Scientist: The target is an Orn/DAP/Arg decarboxylase 2 N-terminal domain-containing protein from Actinomycetes. Its sequence is: MTSAVDAAIDDPLPPSVPRNAGHSVPAAALRDRRTANWVRSHGISVTACDDRDLDLVRSNGIRSRQVIFRCPAAPATLRRADDLGVSRFVVTTGAQLTRLATCAGRNHYVYLDDDAPLMLGDPKVKVIGLHTRVDDQDWAGSAQKLVARSAVLLACGSMVRRIMLSGGPVELWLDVNCDRARQIVADVDAAVRAEAEYWHVPAPAVSMAALSTGN

The starting binder is a nanobody: EVQLVESGGGLVQPGGSLRLSCAASGFTSSPAVMGWFRQAPGQEREFVAWIIIKRDDTYYSDSAKGRFTISRDNAKNTVYLQMNSLKPEDTGVYFCAKINPSARSQDGYISWGQGTQVTVSS

In silico complex, binder last:
């Protein structure tokens, strides 16, 4: 059976349609020309967090639909991402949610980070998923916690159908022969399925997001 | 049928503390979440905090983070909300809730207590 992570799709679908699990790379990885070409040609998601990252996105011809912006403290940088057409965000604070909700004429699709407030019923900001950073190599435990949180949100009437796990260097995820990456994906897939079964809810789609390179 | 009884509300000055308790009876062993919501006059009921009963995994609203702590005592079947550094904005009726995501695959449900009044004023 194909794991949710292995089912990654290079899908140009509108941002309002939940995207299946996939990999994303940090914008810093675009400094490598072969990586940038692969990301652009396959529509791979790019995680960006500051102005330097947005510069890399633009200079490498990465479409705004490919970008997931991890909201910084700086409001001007968030506004720049929105002006560039970025529609997917990871948020950690209520202030960031409020700022996105006040942006005119554009839907914003949001992953709620561990510290983000619980969102109930805000139509200008569409919560599509939950995000956590895996710091302790406990990928399965982190996935389990996000599935549990998504189950509670579903019971509260939310439409959260996705989880995103950030961790590991780009090399971990891009090396097709990496047994460790395969094992992580298998462990996450098993944890997601077991936890969804425990709560009797549909398993959310899973994506893995590489962190900055270890240059 | 699950019954939830809140206690510990009252009148307190700004900067003060209160500890709310929610005692559950008729509790079943299905997976559950317990939490606190609050409602100010003329406002919608808003999320404050919840805890996953079997795992002690906690979540807080933005306004509660750093000031409130949710905890539980399984021996007494009770959930607590410790509220510190209270502000007039925290005034409202605080409801305990039991949330059971597994009650139905498509239709979660919430059981509510009767509420306890918290008033923060000079």

Numbering each chain sequentially, where is the site?

Colleague: It is mostly helical. The target's A148, V152, A155, C156 and W199 offer a nonpolar surface, along with L118 on a loop, while K145, R149 and E195 add charge. Every structure and binding effect here is a computer prediction, not a measurement.

Scientist: Our template is the best design so far, initially the start. In CDR1, P31 has no lasting contact with the target. What does P31L do?

Colleague: It is predicted to be very harmful, and no reliable pose emerges. Proline restricts the backbone, so it may shape the loop without touching the target.

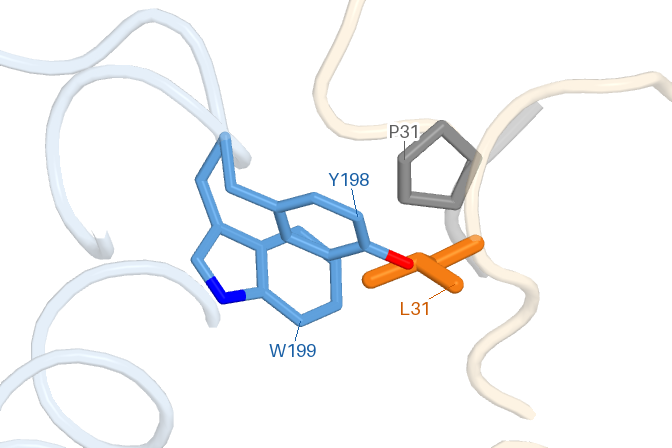
P31L near target Y198 and W199, with the old side chain gray, the new one orange and target residues blue. Dashes in these pictures mark polar contacts in a single prediction; the text goes by what most predictions agree on, which may be fewer bonds.

Scientist: G108 in CDR3 also lacks a steady partner. How does G108L fare?

Colleague: It is inferior by the score. The binder cannot be placed with confidence, so contacts offer no explanation.

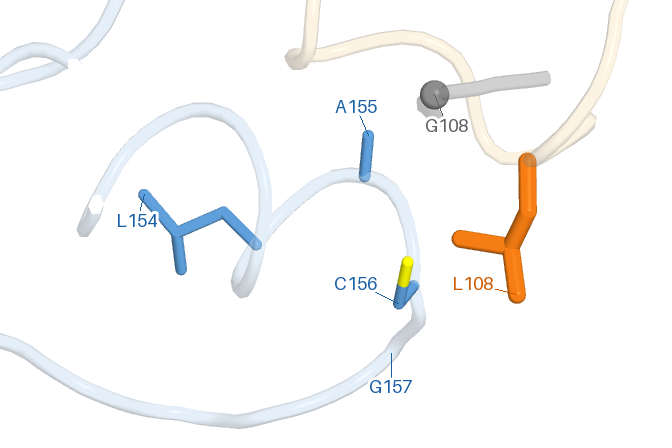
G108L beside target L154, A155 and C156.

Scientist: And a positive charge in place of that glycine, G108R?

Colleague: The predicted effect is negative, with an uncertain pose. Arginine may be a poor neighbor for the target's nonpolar A155.

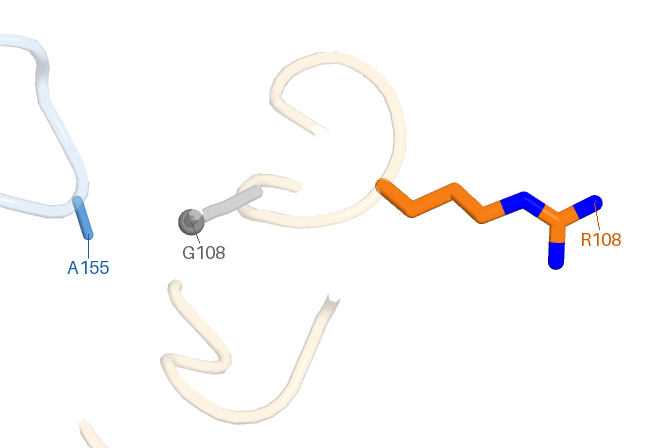
G108R overlaid on the template's pose, with target A155.

Scientist: S102 in CDR3 just grazes target H200. What about S102V?

Colleague: It is predicted to be harmless but no better, so serine stays. Valine finds no regular partner, although binder I110 now rests against target C156.

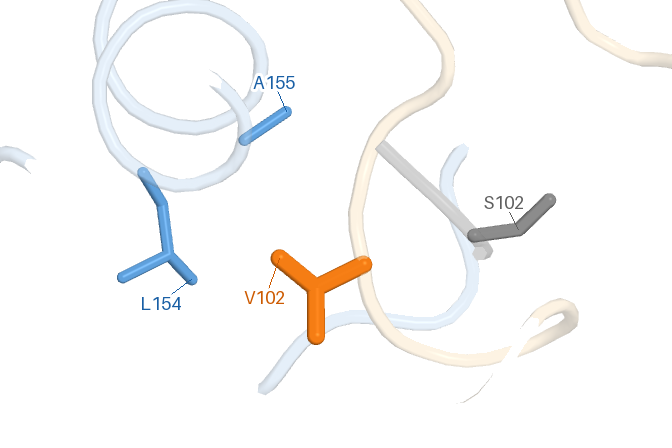
S102V with target L154 and A155.

Scientist: I99 in CDR3 lies against target V152 and A155. What happens with I99K?

Colleague: The variant is far inferior by the score and has no dependable pose. Burying a charge on that nonpolar patch is probably costly.

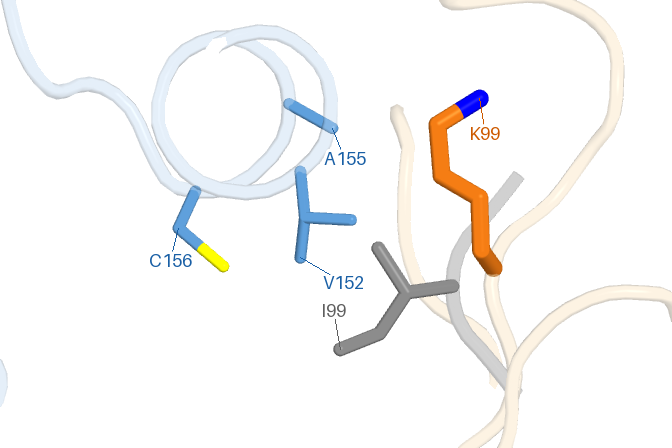
I99K overlaid on the template's pose, with target V152, A155 and C156.

Scientist: Back at binder P31, with no stable contact, what does P31Y give?

Colleague: A strongly negative predicted effect, and an unresolved placement. Aliphatic and aromatic replacements fare alike, which suggests that proline's rigidity matters.

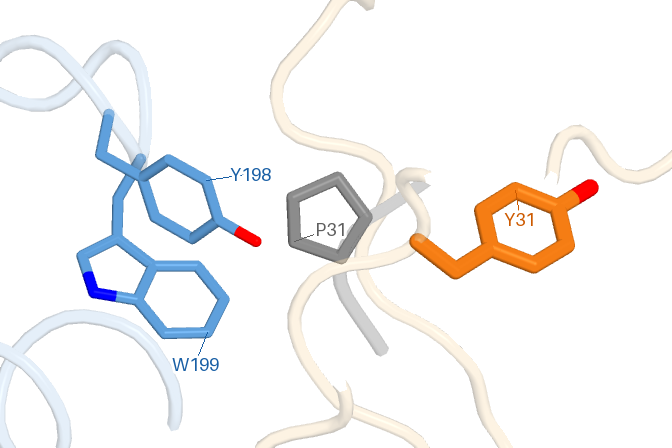
P31Y near target Y198 and W199.

Scientist: I52 in CDR2 touches target A148. How does the mutation I52L compare?

Colleague: It is predicted to be very harmful, leaving no trustworthy pose. Leucine has the same size but branches farther from the backbone, so the fit here seems to depend on shape.

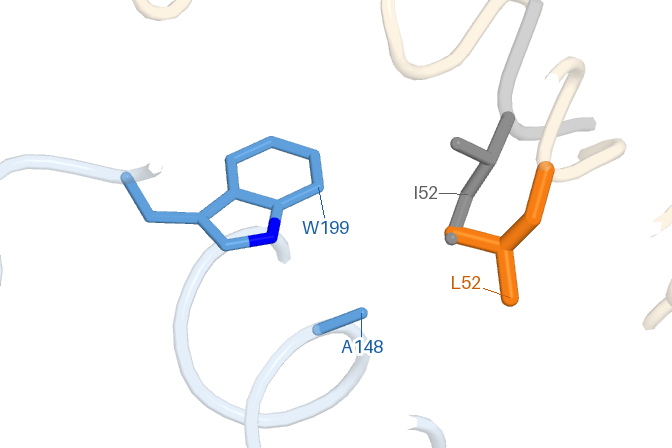
I52L with target A148 and W199.

Scientist: This round returns to the unpartnered binder G108. What about G108Y?

Colleague: It is about level by the score, so the template keeps glycine. Tyrosine leans on target A155, and binder I52 reaches target R149. Bulk alone therefore cannot explain the leucine and arginine results; perhaps the ring's contact offsets the cost of losing glycine.

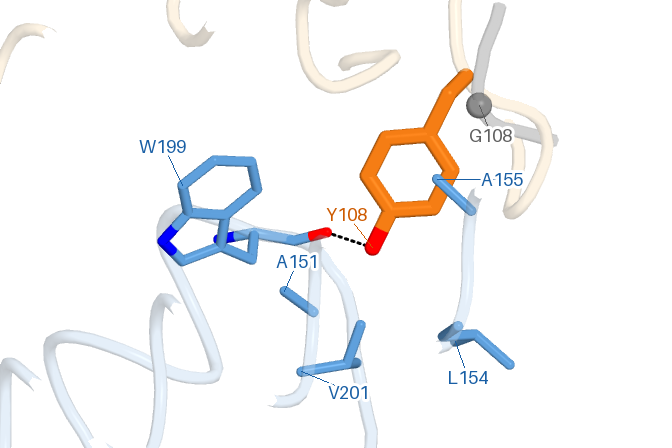
G108Y among target A151, L154, A155 and W199.

Scientist: W50 in CDR2 covers target V152 and C156. What follows from W50L?

Colleague: The predicted effect is strongly negative, and the binding geometry becomes uncertain. Leucine is hydrophobic too, but probably too small to replace the broad indole ring.

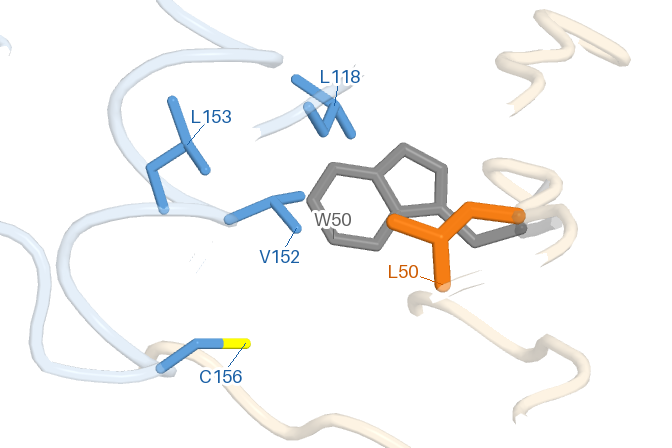
W50L with target L118, V152, L153 and C156.

Scientist: And G108E, an acid at that contact-free CDR3 glycine?

Colleague: It is predicted to be harmful, with no convincing pose. Both charges and neutral leucine lose ground, hinting that glycine's flexibility is useful here.

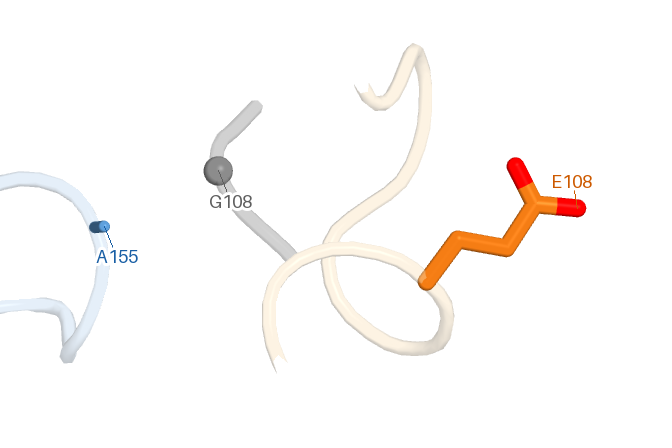
G108E overlaid on the template's pose, with target A155.

Scientist: What about S102D, where the binder's serine brushes target H200?

Colleague: That is inferior by the score, and its placement is unclear. Since valine is tolerated, the charge is a likelier cause than the missing hydroxyl.

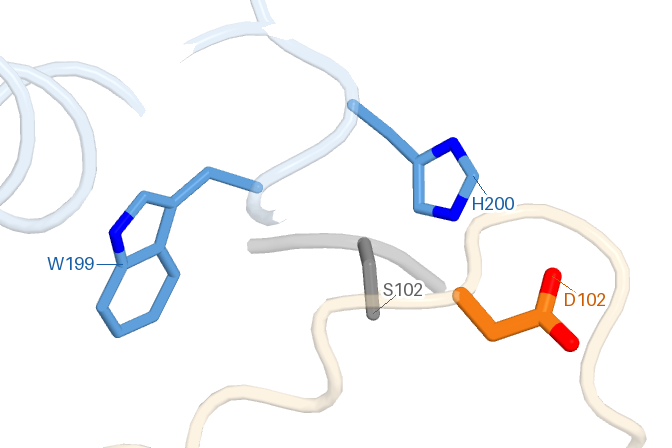
S102D beside target W199 and H200.

Scientist: K54 in CDR2 only skims target Y198. What does K54R do?

Colleague: It is predicted to be helpful and becomes the template. R54 forms a salt bridge with target E195, while binder I52 gains contact with target V152, and binder K65 with target P117. The charge is unchanged, so arginine's longer reach and broader charged group probably make the difference.

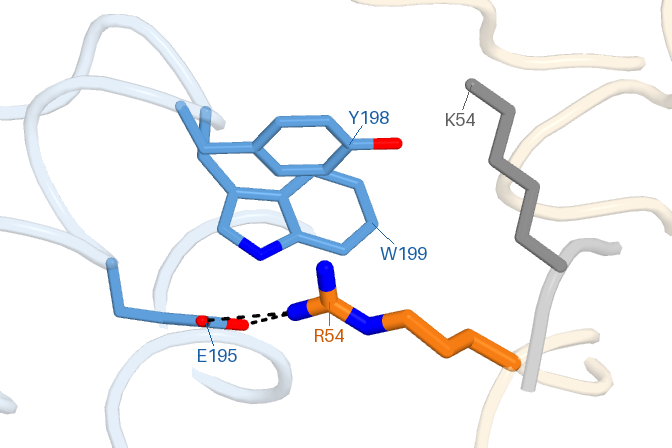
K54R with target E195, Y198 and W199.

Scientist: In this template, binder I99 only lightly touches target A155 and W199. How does I99K fare here?

Colleague: Again it is far inferior by the score, without a reliable pose. Even with faint contacts, the surroundings seem too nonpolar for lysine.

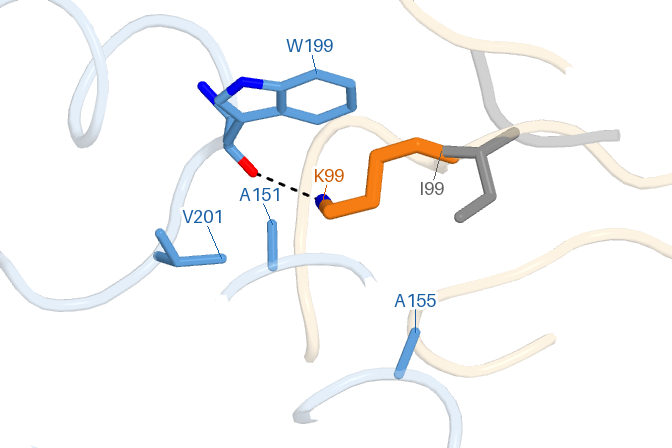
I99K among target A151, A155, W199 and V201.

Scientist: From the same light contacts, what about I99P?

Colleague: Its predicted effect is strongly negative, and the complex is poorly defined. Proline is nonpolar, but it removes a backbone hydrogen bond donor and may distort the base of CDR3.

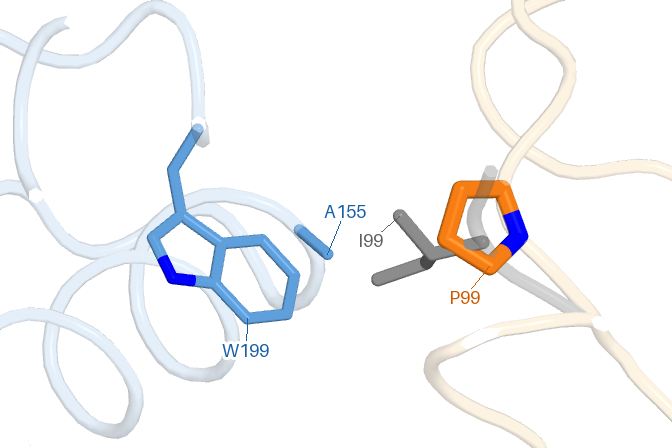
I99P overlaid on the template's pose, with target A155 and W199.

Scientist: Y109 in CDR3 hydrogen bonds to the backbone of target W199. What happens when Y109F removes its hydroxyl?

Colleague: The mutation is predicted to be harmless, with no real gain, and is not kept. Phenylalanine sits against target A155, and binder R54 against target Y198. Binder F47 loses target C156, and binder K65 loses target P117. The hydrogen bond appears dispensable.

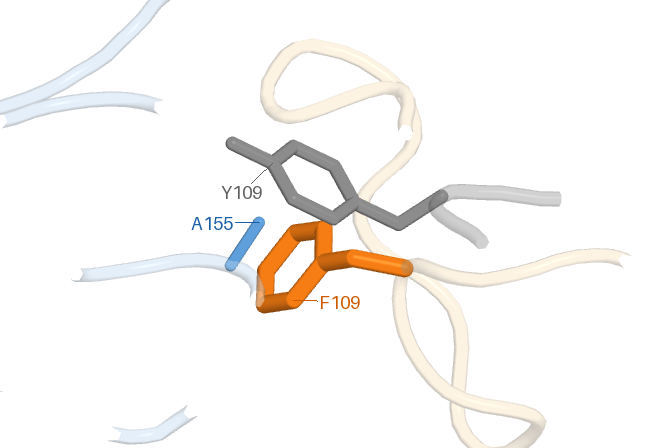
Y109F beside target A155.

Scientist: Y59 in CDR2 rests on target L118 and R149. How does Y59R compare?

Colleague: It is superior by the score and joins K54R in the template. Arginine retains both contacts and adds a hydrogen bond to the backbone of target A116. Binder W50 gains target L118 and L153, and binder R54 gains target Y198, though binder F47 leaves target C156. The new bond and packing plausibly outweigh having a positive charge close to target R149.

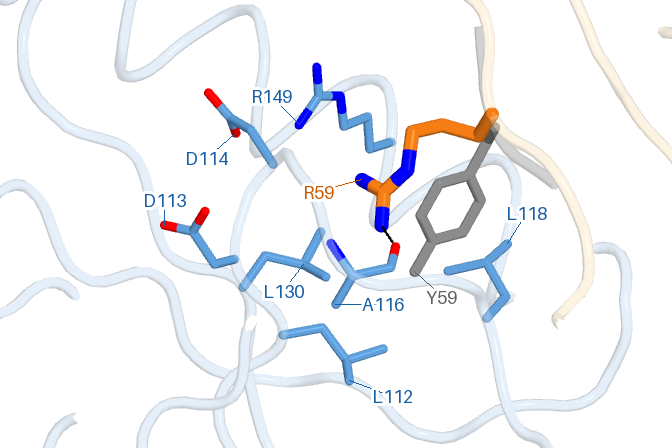
Y59R with target D113, D114, A116, L118 and R149.

Scientist: R55 in CDR2 contacts target Q144 and K145 and makes a salt bridge with target E195. What about R55F?

Colleague: The predicted effect is positive, so it is carried forward. The salt bridge goes, but the ring lies across target Q144, K145, A148 and E195. Binder D57, I99 and P101 gain target K145, C156 and A151, respectively, while binder F37, I52 and P101 lose target C156, W199 and Y198. With binder R54 already pairing with target E195, broader packing may be worth more than another charge.

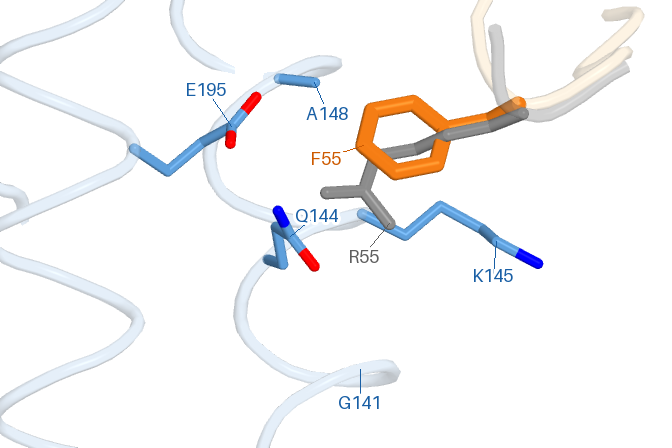
R55F with target Q144, K145, A148 and E195.

Scientist: S105 in CDR3 makes no consistent contact. What does S105N do in this round?

Colleague: The predicted effect is neutral, and serine stays. Asparagine also fails to engage the target, which probably explains the lack of change.

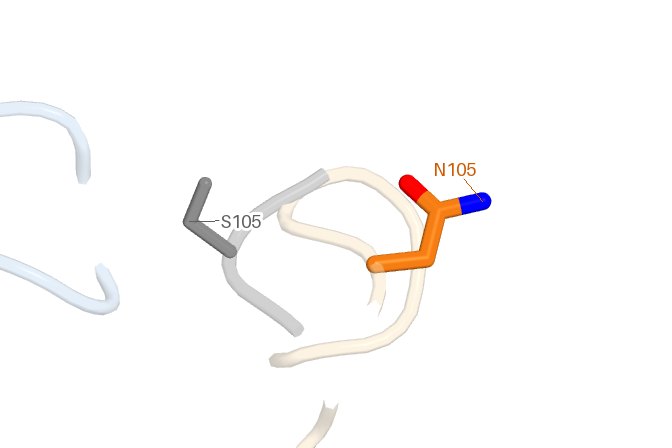
S105N, with no target residue close enough to draw.

Scientist: Which design ranks highest overall?

Colleague: The one carrying K54R, R55F and Y59R. It is far superior to the start by the score, and its interface is confidently predicted. Its sequence is: EVQLVESGGGLVQPGGSLRLSCAASGFTSSPAVMGWFRQAPGQEREFVAWIIIRFDDTRYSDSAKGRFTISRDNAKNTVYLQMNSLKPEDTGVYFCAKINPSARSQDGYISWGQGTQVTVSS

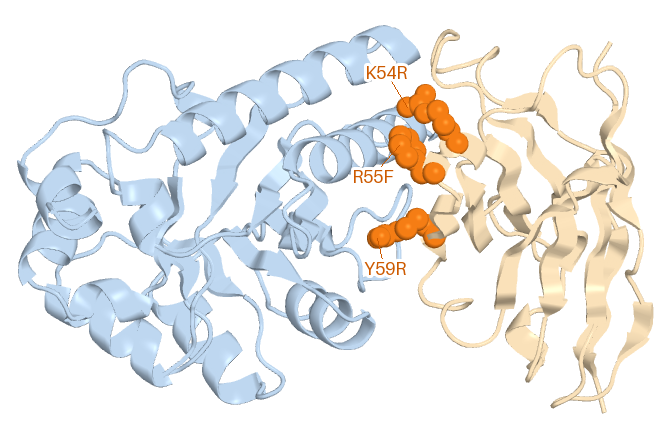
The final complex, with the target pale blue, the binder pale orange and the side chains from K54R, R55F and Y59R as orange spheres.

Scientist: So what does this target want from a binder?

Colleague: The predictions favor a closely fitted nonpolar center around target V152: a broad aromatic at binder position 50, and isoleucine at 52 and 99. Binder V33 and P101 also cover target V152 and W199, though no mutation probes them.

Around that center, they favor arginine at binder 54 to pair with target E195, phenylalanine at 55 to lie along the helical surface, and arginine at 59 to reach the backbone of target A116. Proline at binder 31 and glycine at 108 seem worth keeping for loop shape, although tyrosine is tolerated at 108.

In the binder, they disfavor leucine at 50 or 52, lysine or proline at 99, aspartate at 102, and leucine or a charge at 108. Charged side chains look most useful where a polar partner is within reach, away from the nonpolar center.